User: How does an antibody grip a surface where charged side chains, which are costly to take out of water, lie among hydrophobic ones? The target is a Campylobacter phage-associated protein of the BcepMu gp16 family.

Target: MIKQYFKDNCISIRQWAKKHDLSERTTYMVINGQVLGEKNHATSRKVFEALLSEGIIKELPSALKSEREESKAS

Starting Fv: VH: EVKLEESGGGLVQPGGSMKLSCAASGFDFEEYLMDWVRQSPEKGLEWVAEIFTKDNDYAIHYAESVKGRFTVSRDDSKSSVYLQMNSLRAEDTGIYYCSGEFPQYWGQGTLVTVSA VL: QVVLTQSPGIMSASPGEKVTITCSASSSDSFMYWFQQKPGTSPKLWIYSASNLASGVPARFRGSGSGTSYSLTISRMEAEDAATYYCQQIGDDSSTFGGGTKLEIK

Predicted structure:
């Protein structure tokens, strides 16, 4: 779904990553569904947060929601 | 149906050269990063090289052990990825796989033997 | 360069036994993948993004960990699980595999 959004809107993964000051490889892997969100992985979390901020995804992956919930509770 | 086929392996003398090819079908090859991974009994699985898509300016990375000796390339019009291997050493011996749609699809591998 | 240390190198397990294979990374902020390989075949993606089972992988398998410490667990060993398991980390400009864990059935 994320990959199709980038294709449908003619968005360069490299330029989008640069726009958001993100790792190109991590951004590539997230967009292609190779990274689904890992607890305590700051680099991929930034990518998912950027996707959420642009409305490309509706919510963070479950693993990242759990991390956010733990942070909120403490 | 997805298929990756490596070819070009064989026996080569130390210091020699060899070029491997990987032909892909059954998926939109130009949209995916491609890797070369090799395997030997002594070292197990060892990542060798990767080449990104056009949207990432065909960025290339190599394992330190092969940098300067190996060159990866791709031809999207032929749905193929290549590995040019120069200055071959005994430690380069192994089965070479190409992998795409990381890491879902792997070829059957092609054997490279570097021996005097 | 990230170094992956798999442990143990070789182990045996009886049917029904719980199995744990570990993979330690020399640095954090990497993606961890696991592969299963049987003799004469290509490696197969088994676990991706540390904890997600690949398609067709039995539910008795589990991946866990984060940062520098990761594990693959089989809740109840089956004969078909005898194989070599490799972890792989994927960084920004490089990737490495662990040395492998050969799992044998008793």
């Amino acid at each position: 779904m994320i990959k199709q959004y980038f294709k449908d809107n003619c968005i360069s993964i490299r330029q989008w990553a640069k726009k958001h000051d993100l790792s190109e490889r991590t951004t590539y892997m997230v967009i292609n569904g190779q990274v689904l969100g890992e607890k305590n992985h700051a680099t991929s979390r930034k990518v998912f947060e950027a996707l959420l901020s642009e409305g490309i995804i509706k919510e963070l992956p479950s693993a990242l929601k759990s991390e956010r919930e733990e942070s909120k509770a403490s | 149906e997805v298929k990756l086929e490596e070819s070009g392996g064989g026996l080569v003398q130390p210091g020699g050269s060899m070029k491997l090819s990987c032909a892909a079908s059954g998926f939109d090859f130009e949209e995916y990063l491609m890797d070369w991974v090799r395997q030997s009994p002594e070292k197990g699985l060892e990542w060798v090289a990767e080449i990104f898509t056009k949207d990432n300016d065909y960025a290339i990375h190599y394992a330190e052990s092969v940098k300067g000796r190996f060159t990866v390339s791709r031809d999207d019009s032929k749905s193929s990825v290549y590995l040019q291997m120069n200055s071959l050493r005994a430690e380069d011996t192994g089965i070479y796989y190409c992998s795409g749609e990381f890491p879902q699809y792997w070829g059957q591998g092609t054997l490279v033997t570097v021996s005097a | 360069q990230v170094v992956l240390t798999q442990s143990p190198g070789i182990m045996s397990a009886s049917p029904g036994e719980k199995v744990t294979i570990t993979c330690s990374a020399s640095s954090s902020d990497s993606f961890m993948y696991w592969f299963q390989q049987k003799p004469g075949t290509s490696p197969k993606l088994w676990i991706y993004s540390a904890s997600n089972l690949a398609s067709g992988v039995p539910a008795r398998f589990r991946g866990s960990g984060s940062g520098t410490s990761y594990s693959l667990t089989i809740s109840r060993m089956e004969a078909e699980d005898a194989a070599t398991y490799y972890c792989q980390q994927i960084g920004d400009d490089s990737s490495t595999f662990g040395g492998g864990t050969k799992l044998e059935i008793k």

Expert: It needs to cover the hydrophobic patches while giving nearby charges partners. Here the heavy chain (HC) sets L33 and F52 against target Y28 and pairs E50 with target R25, while the light chain (LC) covers target M29 and V35. Numbering is sequential along each chain. All structures and effects here come from structure prediction, with no binding measured.

User: What about HC E to D at position 31, in CDR-H1?

Expert: HC E31 hydrogen-bonds through its backbone to target K3. The variant ranks better and becomes the template, the design that further mutations build on. D31 keeps that bond, rests against K3 and forms a salt bridge with target K7, so the shorter acid probably places its charge better.

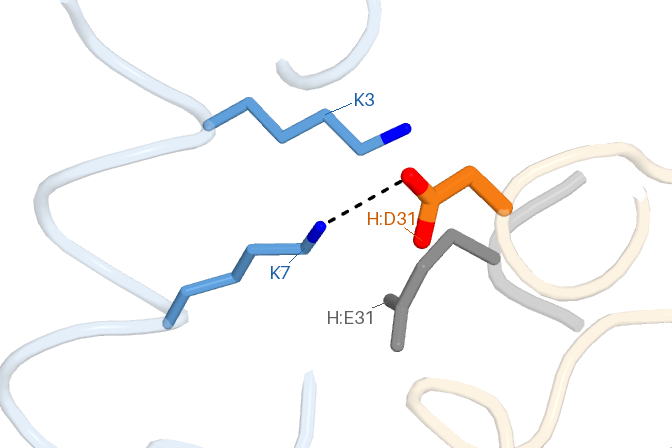
HC E to D at position 31 near target K3 and K7, with the old side chain gray, the new orange and target residues blue. Only one of the repeated predictions is pictured each time, with dashes for its possible hydrogen bonds; a bond that most other predictions lack is treated as absent in the text.

User: And LC F to L at position 31 with D to T at position 92?

Expert: LC F31, in CDR-L1, touches target T26, M29, V35, H41 and S44; LC D92, in CDR-L3, hydrogen-bonds to target S23. The pair is predicted to be neutral, so the template stays. L31 retains V35 and H41, T92 leans on S23, and LC D29 gains a hydrogen bond to target H41, perhaps offsetting the losses.

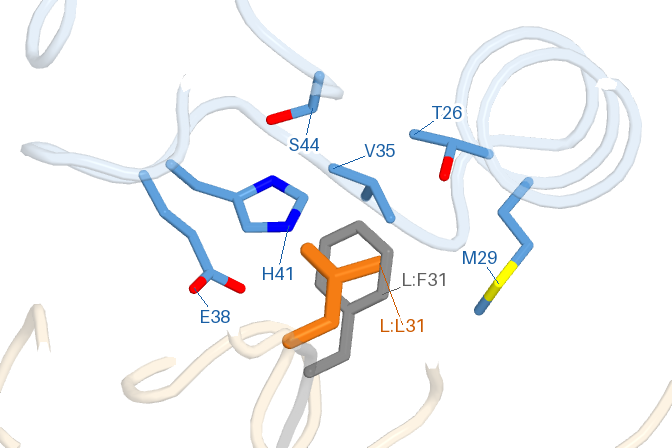
LC F to L at position 31, among target T26, M29, V35 and H41.

User: LC D to F at position 92, alone?

Expert: This again replaces the partner of target S23. The variant is inferior by the score. The model cannot place it reliably, but a bulky ring plausibly suits this polar spot poorly.

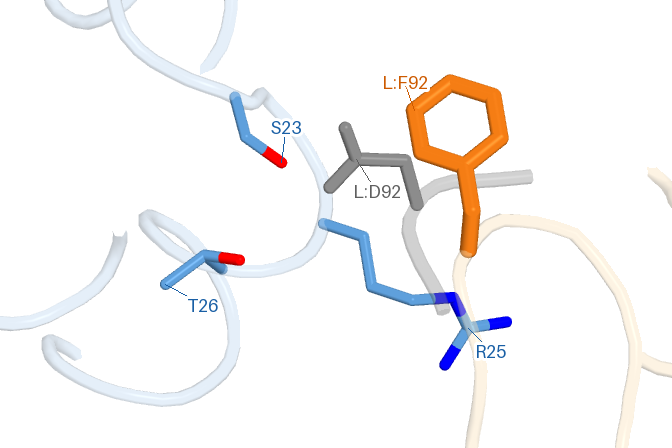
LC D to F at position 92, near target S23, R25 and T26.

User: LC D to N at position 29 with D to L at position 92?

Expert: LC D29, in CDR-L1, hydrogen-bonds to target T43 and the A42 backbone, and LC D92 to target S23. This variant ranks worse. It yields no dependable structure; losing polarity at 92 may matter, but neither mutation is isolated.

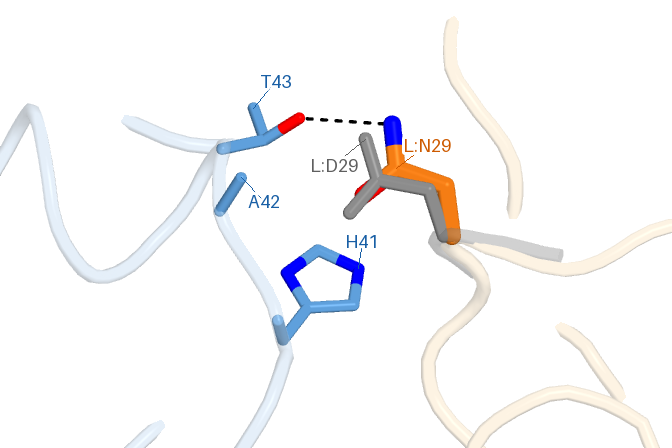
LC D to N at position 29, beside target H41, A42 and T43.

User: What of HC T to V at position 53 with E to P at position 101?

Expert: HC T53, in CDR-H2, grazes target Y28. HC E101, in CDR-H3, forms a salt bridge with target R25 and a backbone hydrogen bond to target Q34. The variant ranks about level, leaving the template unchanged. V53 sits against Y28 and HC D31 pairs with target K3, but P101 loses the salt bridge and HC L33 and D55 lose backbone bonds. Gains and losses may cancel.

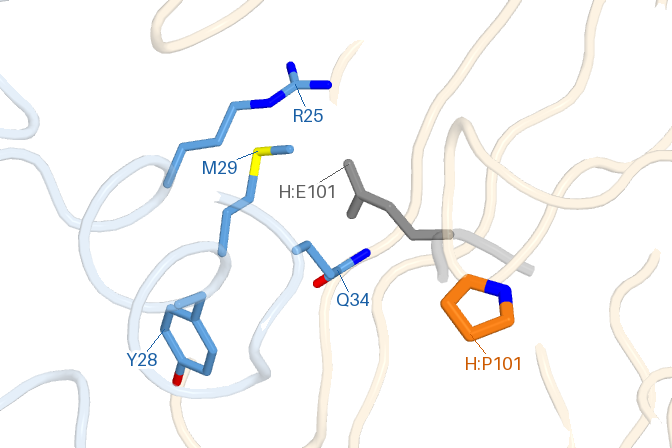
HC E to P at position 101, near target R25, Y28 and Q34.

User: HC D to L at position 55?

Expert: HC D55, in CDR-H2, lies against target I13, and their backbones share a hydrogen bond. The mutation is predicted to be beneficial and joins the template. L55 keeps both contacts and reaches target K7, although LC D29 loses its bond to target A42. Leucine likely suits I13 and the hydrocarbon stem of K7 better than an acid does.

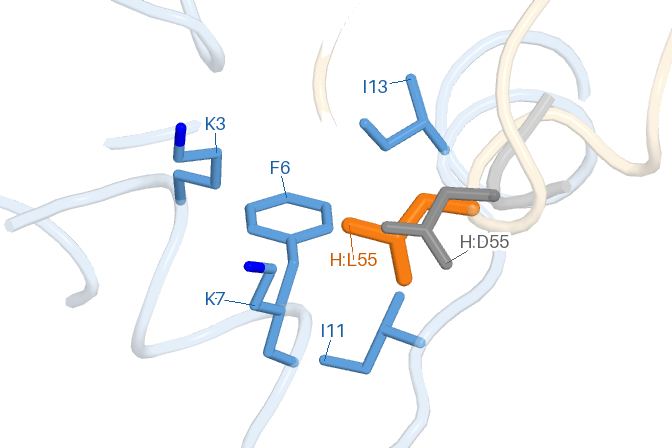
HC D to L at position 55, among target F6, K7 and I13.

User: HC L to I at position 55 with LC D to Y at position 92?

Expert: HC L55 contacts target K7 and I13, while LC D92 bonds to target S23. The variant is far less likely to bind, by the model. Its placement is uncertain. The ring at 92 is suspect, given the phenylalanine result, but isoleucine's different branching could contribute.

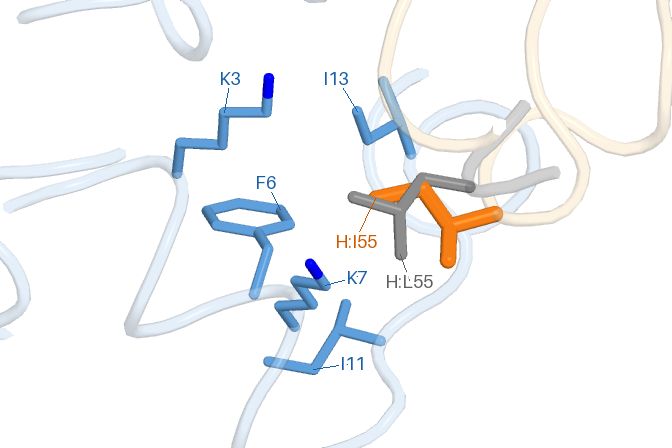
HC L to I at position 55, among target F6, K7 and I13.

User: How about HC L to Y at position 33, F to W at position 52 and F to W at position 102?

Expert: HC L33 touches target Y28, HC F52 touches target R25 and Y28, and HC F102 meets target Q34. The combination ranks far worse. No trustworthy complex emerges; enlarging a residue in every HC loop may crowd the interface.

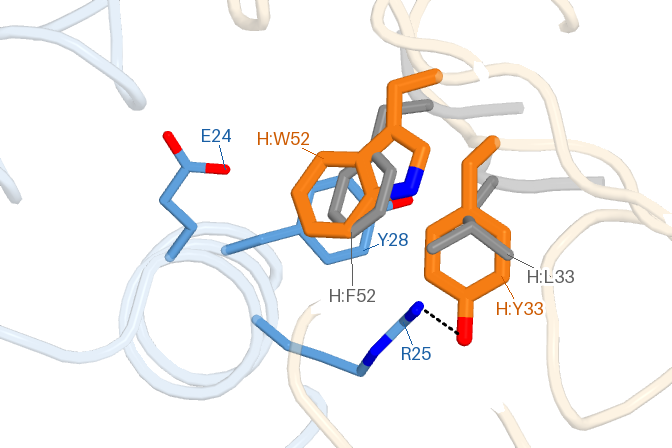
HC F to W at position 52 and L to Y at position 33, near target E24, R25 and Y28.

User: HC F to H at position 102, with LC D to H at position 29 and F to S at position 31?

Expert: HC F102 meets target Q34, LC D29 bonds to target T43, and LC F31 covers target T26, M29, V35 and H41. By the score, this is greatly inferior. H102 only brushes Q34, the H29 backbone bonds to H41, and S31 bonds to target E38. These polar contacts probably cannot replace the lost hydrophobic cover.

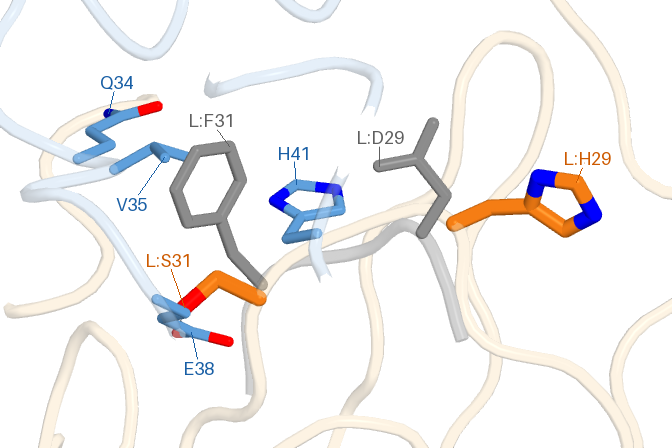
LC F to S at position 31 and D to H at position 29, near target V35, E38 and H41, with the old binder laid onto the new pose.

User: HC F to D at position 102, with LC F to Y at position 31 and D to G at position 93?

Expert: The phenylalanines contact target Q34 and the V35 patch as before; LC D93, in CDR-L3, has no consistent partner. The variant is superior by the score, and all three mutations enter the template. Y31 covers target V35 and H41, D102 hardly reaches Q34, and G93 remains unpartnered. HC L33, F52 and A59 gain contacts with target R25, E24 and R14, respectively, suggesting a resettling that no single mutation can be credited with.

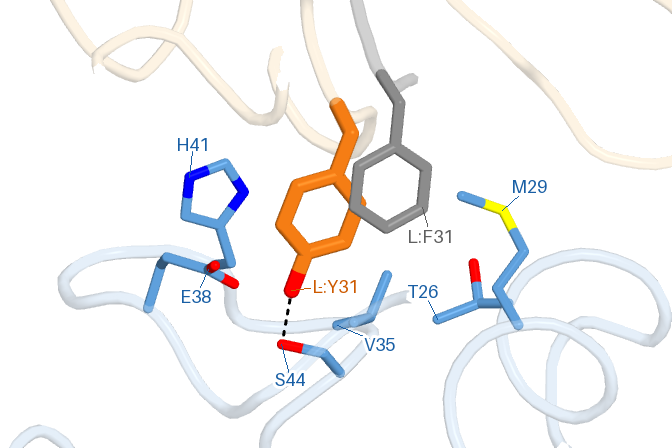
LC F to Y at position 31, among target M29, V35 and H41.

User: HC Y to H at position 32?

Expert: HC Y32, in CDR-H1, lightly touches target Y28, N32 and Q34. The mutation is predicted to be deleterious. H32 grazes only Y28, and HC D31 loses a backbone bond to target N32, though HC E101 gains hydrogen bonds. Tyrosine may help hold this loop in place.

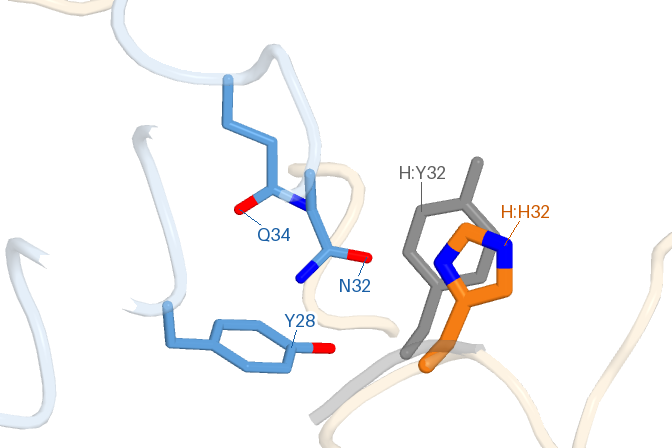
HC Y to H at position 32, near target Y28, N32 and Q34.

User: And HC T to R at position 53?

Expert: HC T53 just reaches target Y28. With arginine, the variant ranks much worse. R53 rests on Y28 and hydrogen-bonds to target N32, but approaches target K3. Repulsion between those positive charges is the likely cause, consistent with uncharged valine being tolerated in its earlier pair.

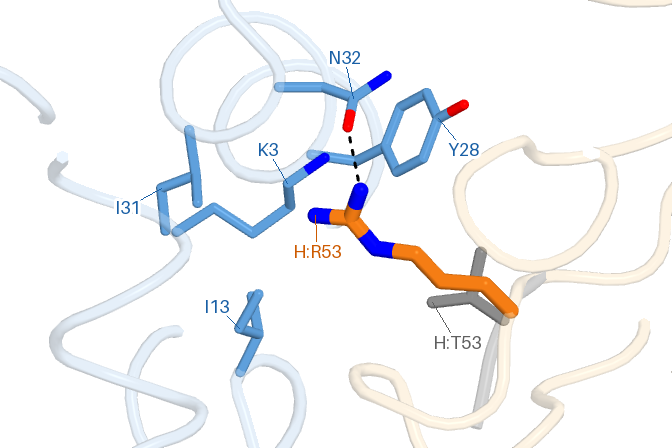
HC T to R at position 53, near target K3, Y28 and N32.

User: HC D to T at position 57?

Expert: HC D57, in CDR-H2, hydrogen-bonds to target S12 and lies along target R14. The change is predicted to be strongly deleterious. T57 scarcely contacts either, suggesting that both the bond and the negative charge near R14 matter.

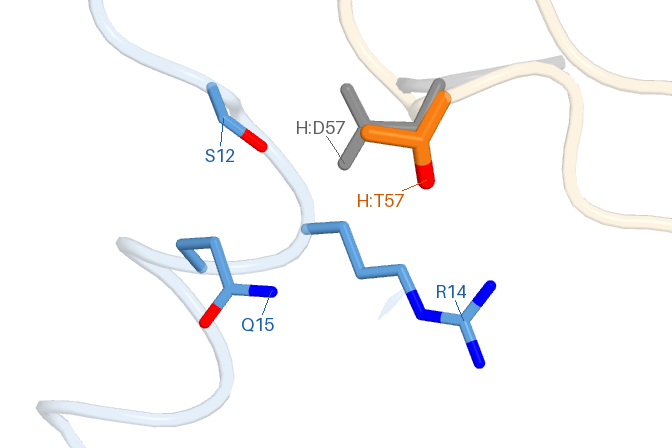
HC D to T at position 57, beside target S12, R14 and Q15.

User: HC F to Y at position 52?

Expert: HC F52, in CDR-H2, lies against target E24, R25 and Y28. By the model, this variant is more likely to bind, and it becomes the template. Y52 keeps those contacts, while HC H61 gains a hydrogen bond to target E24. The added hydroxyl has no evident partner, so its effect may be indirect.

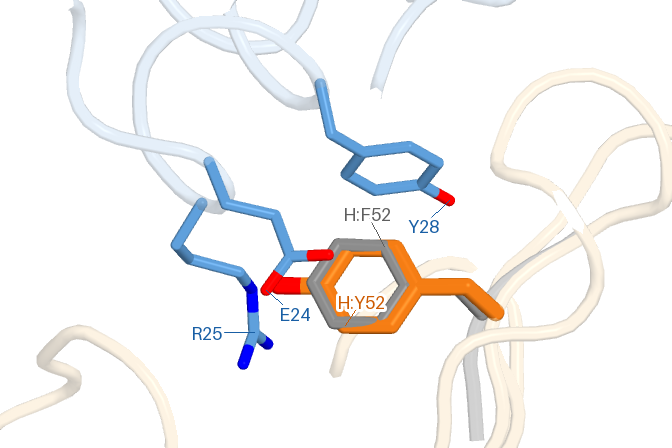
HC F to Y at position 52, beside target E24, R25 and Y28.

User: HC N to Y at position 56 with LC G to R at position 91?

Expert: HC N56, in CDR-H2, touches target I13, and LC G91, in CDR-L3, skims target R25. The pair ranks better and is kept. Y56 spans target I13, R14 and Y28, while R91 still only skims R25. The ring's broader contact is a plausible reason, though neither mutation is tested alone.

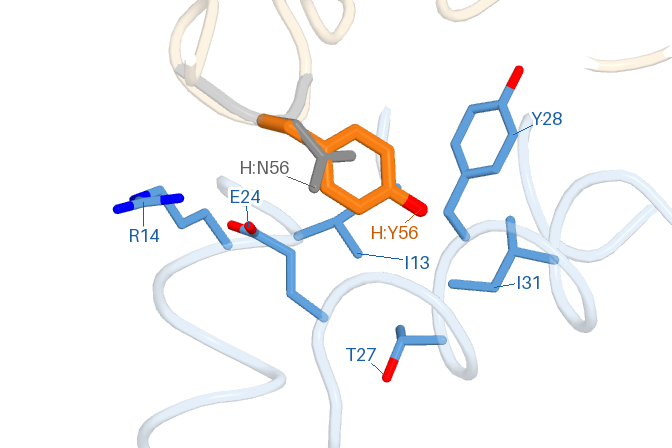
HC N to Y at position 56, among target I13, R14 and Y28.

User: Which design is best overall?

Expert: That last variant, which ranks far better than the start and has a confidently predicted interface.

Final Fv: VH: EVKLEESGGGLVQPGGSMKLSCAASGFDFEDYLMDWVRQSPEKGLEWVAEIYTKLYDYAIHYAESVKGRFTVSRDDSKSSVYLQMNSLRAEDTGIYYCSGEDPQYWGQGTLVTVSA VL: QVVLTQSPGIMSASPGEKVTITCSASSSDSYMYWFQQKPGTSPKLWIYSASNLASGVPARFRGSGSGTSYSLTISRMEAEDAATYYCQQIRDGSSTFGGGTKLEIK

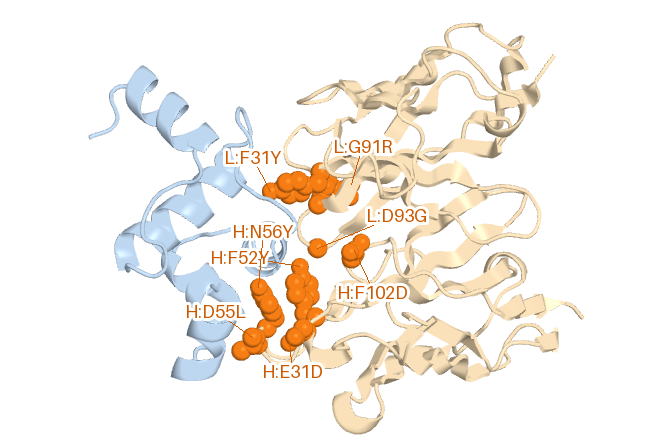
The final complex, with the target pale blue, the binder pale orange and side chains that differ from the start as orange spheres.

User: What does this target want from a binder?

Expert: The predictions favor hydrophobic cover bordered by well-placed acids. HC L33, Y52, L55 and Y56 cover the region around target I13 and Y28, while LC Y31 and Y33 cover the patch around target M29. HC D31 pairs with target K3 and K7, HC D57 meets target S12 and R14, and HC E50 and E101 pair with target R25.

They also favor tyrosine at HC 32 and a small polar residue at LC 92, beside target S23. They disfavor positive charge at HC 53, threonine in place of the acid at HC 57 and bulky hydrophobic residues at LC 92. On the weaker evidence of combined mutations, they also argue against serine at LC 31 and against enlarging several HC contact residues at once.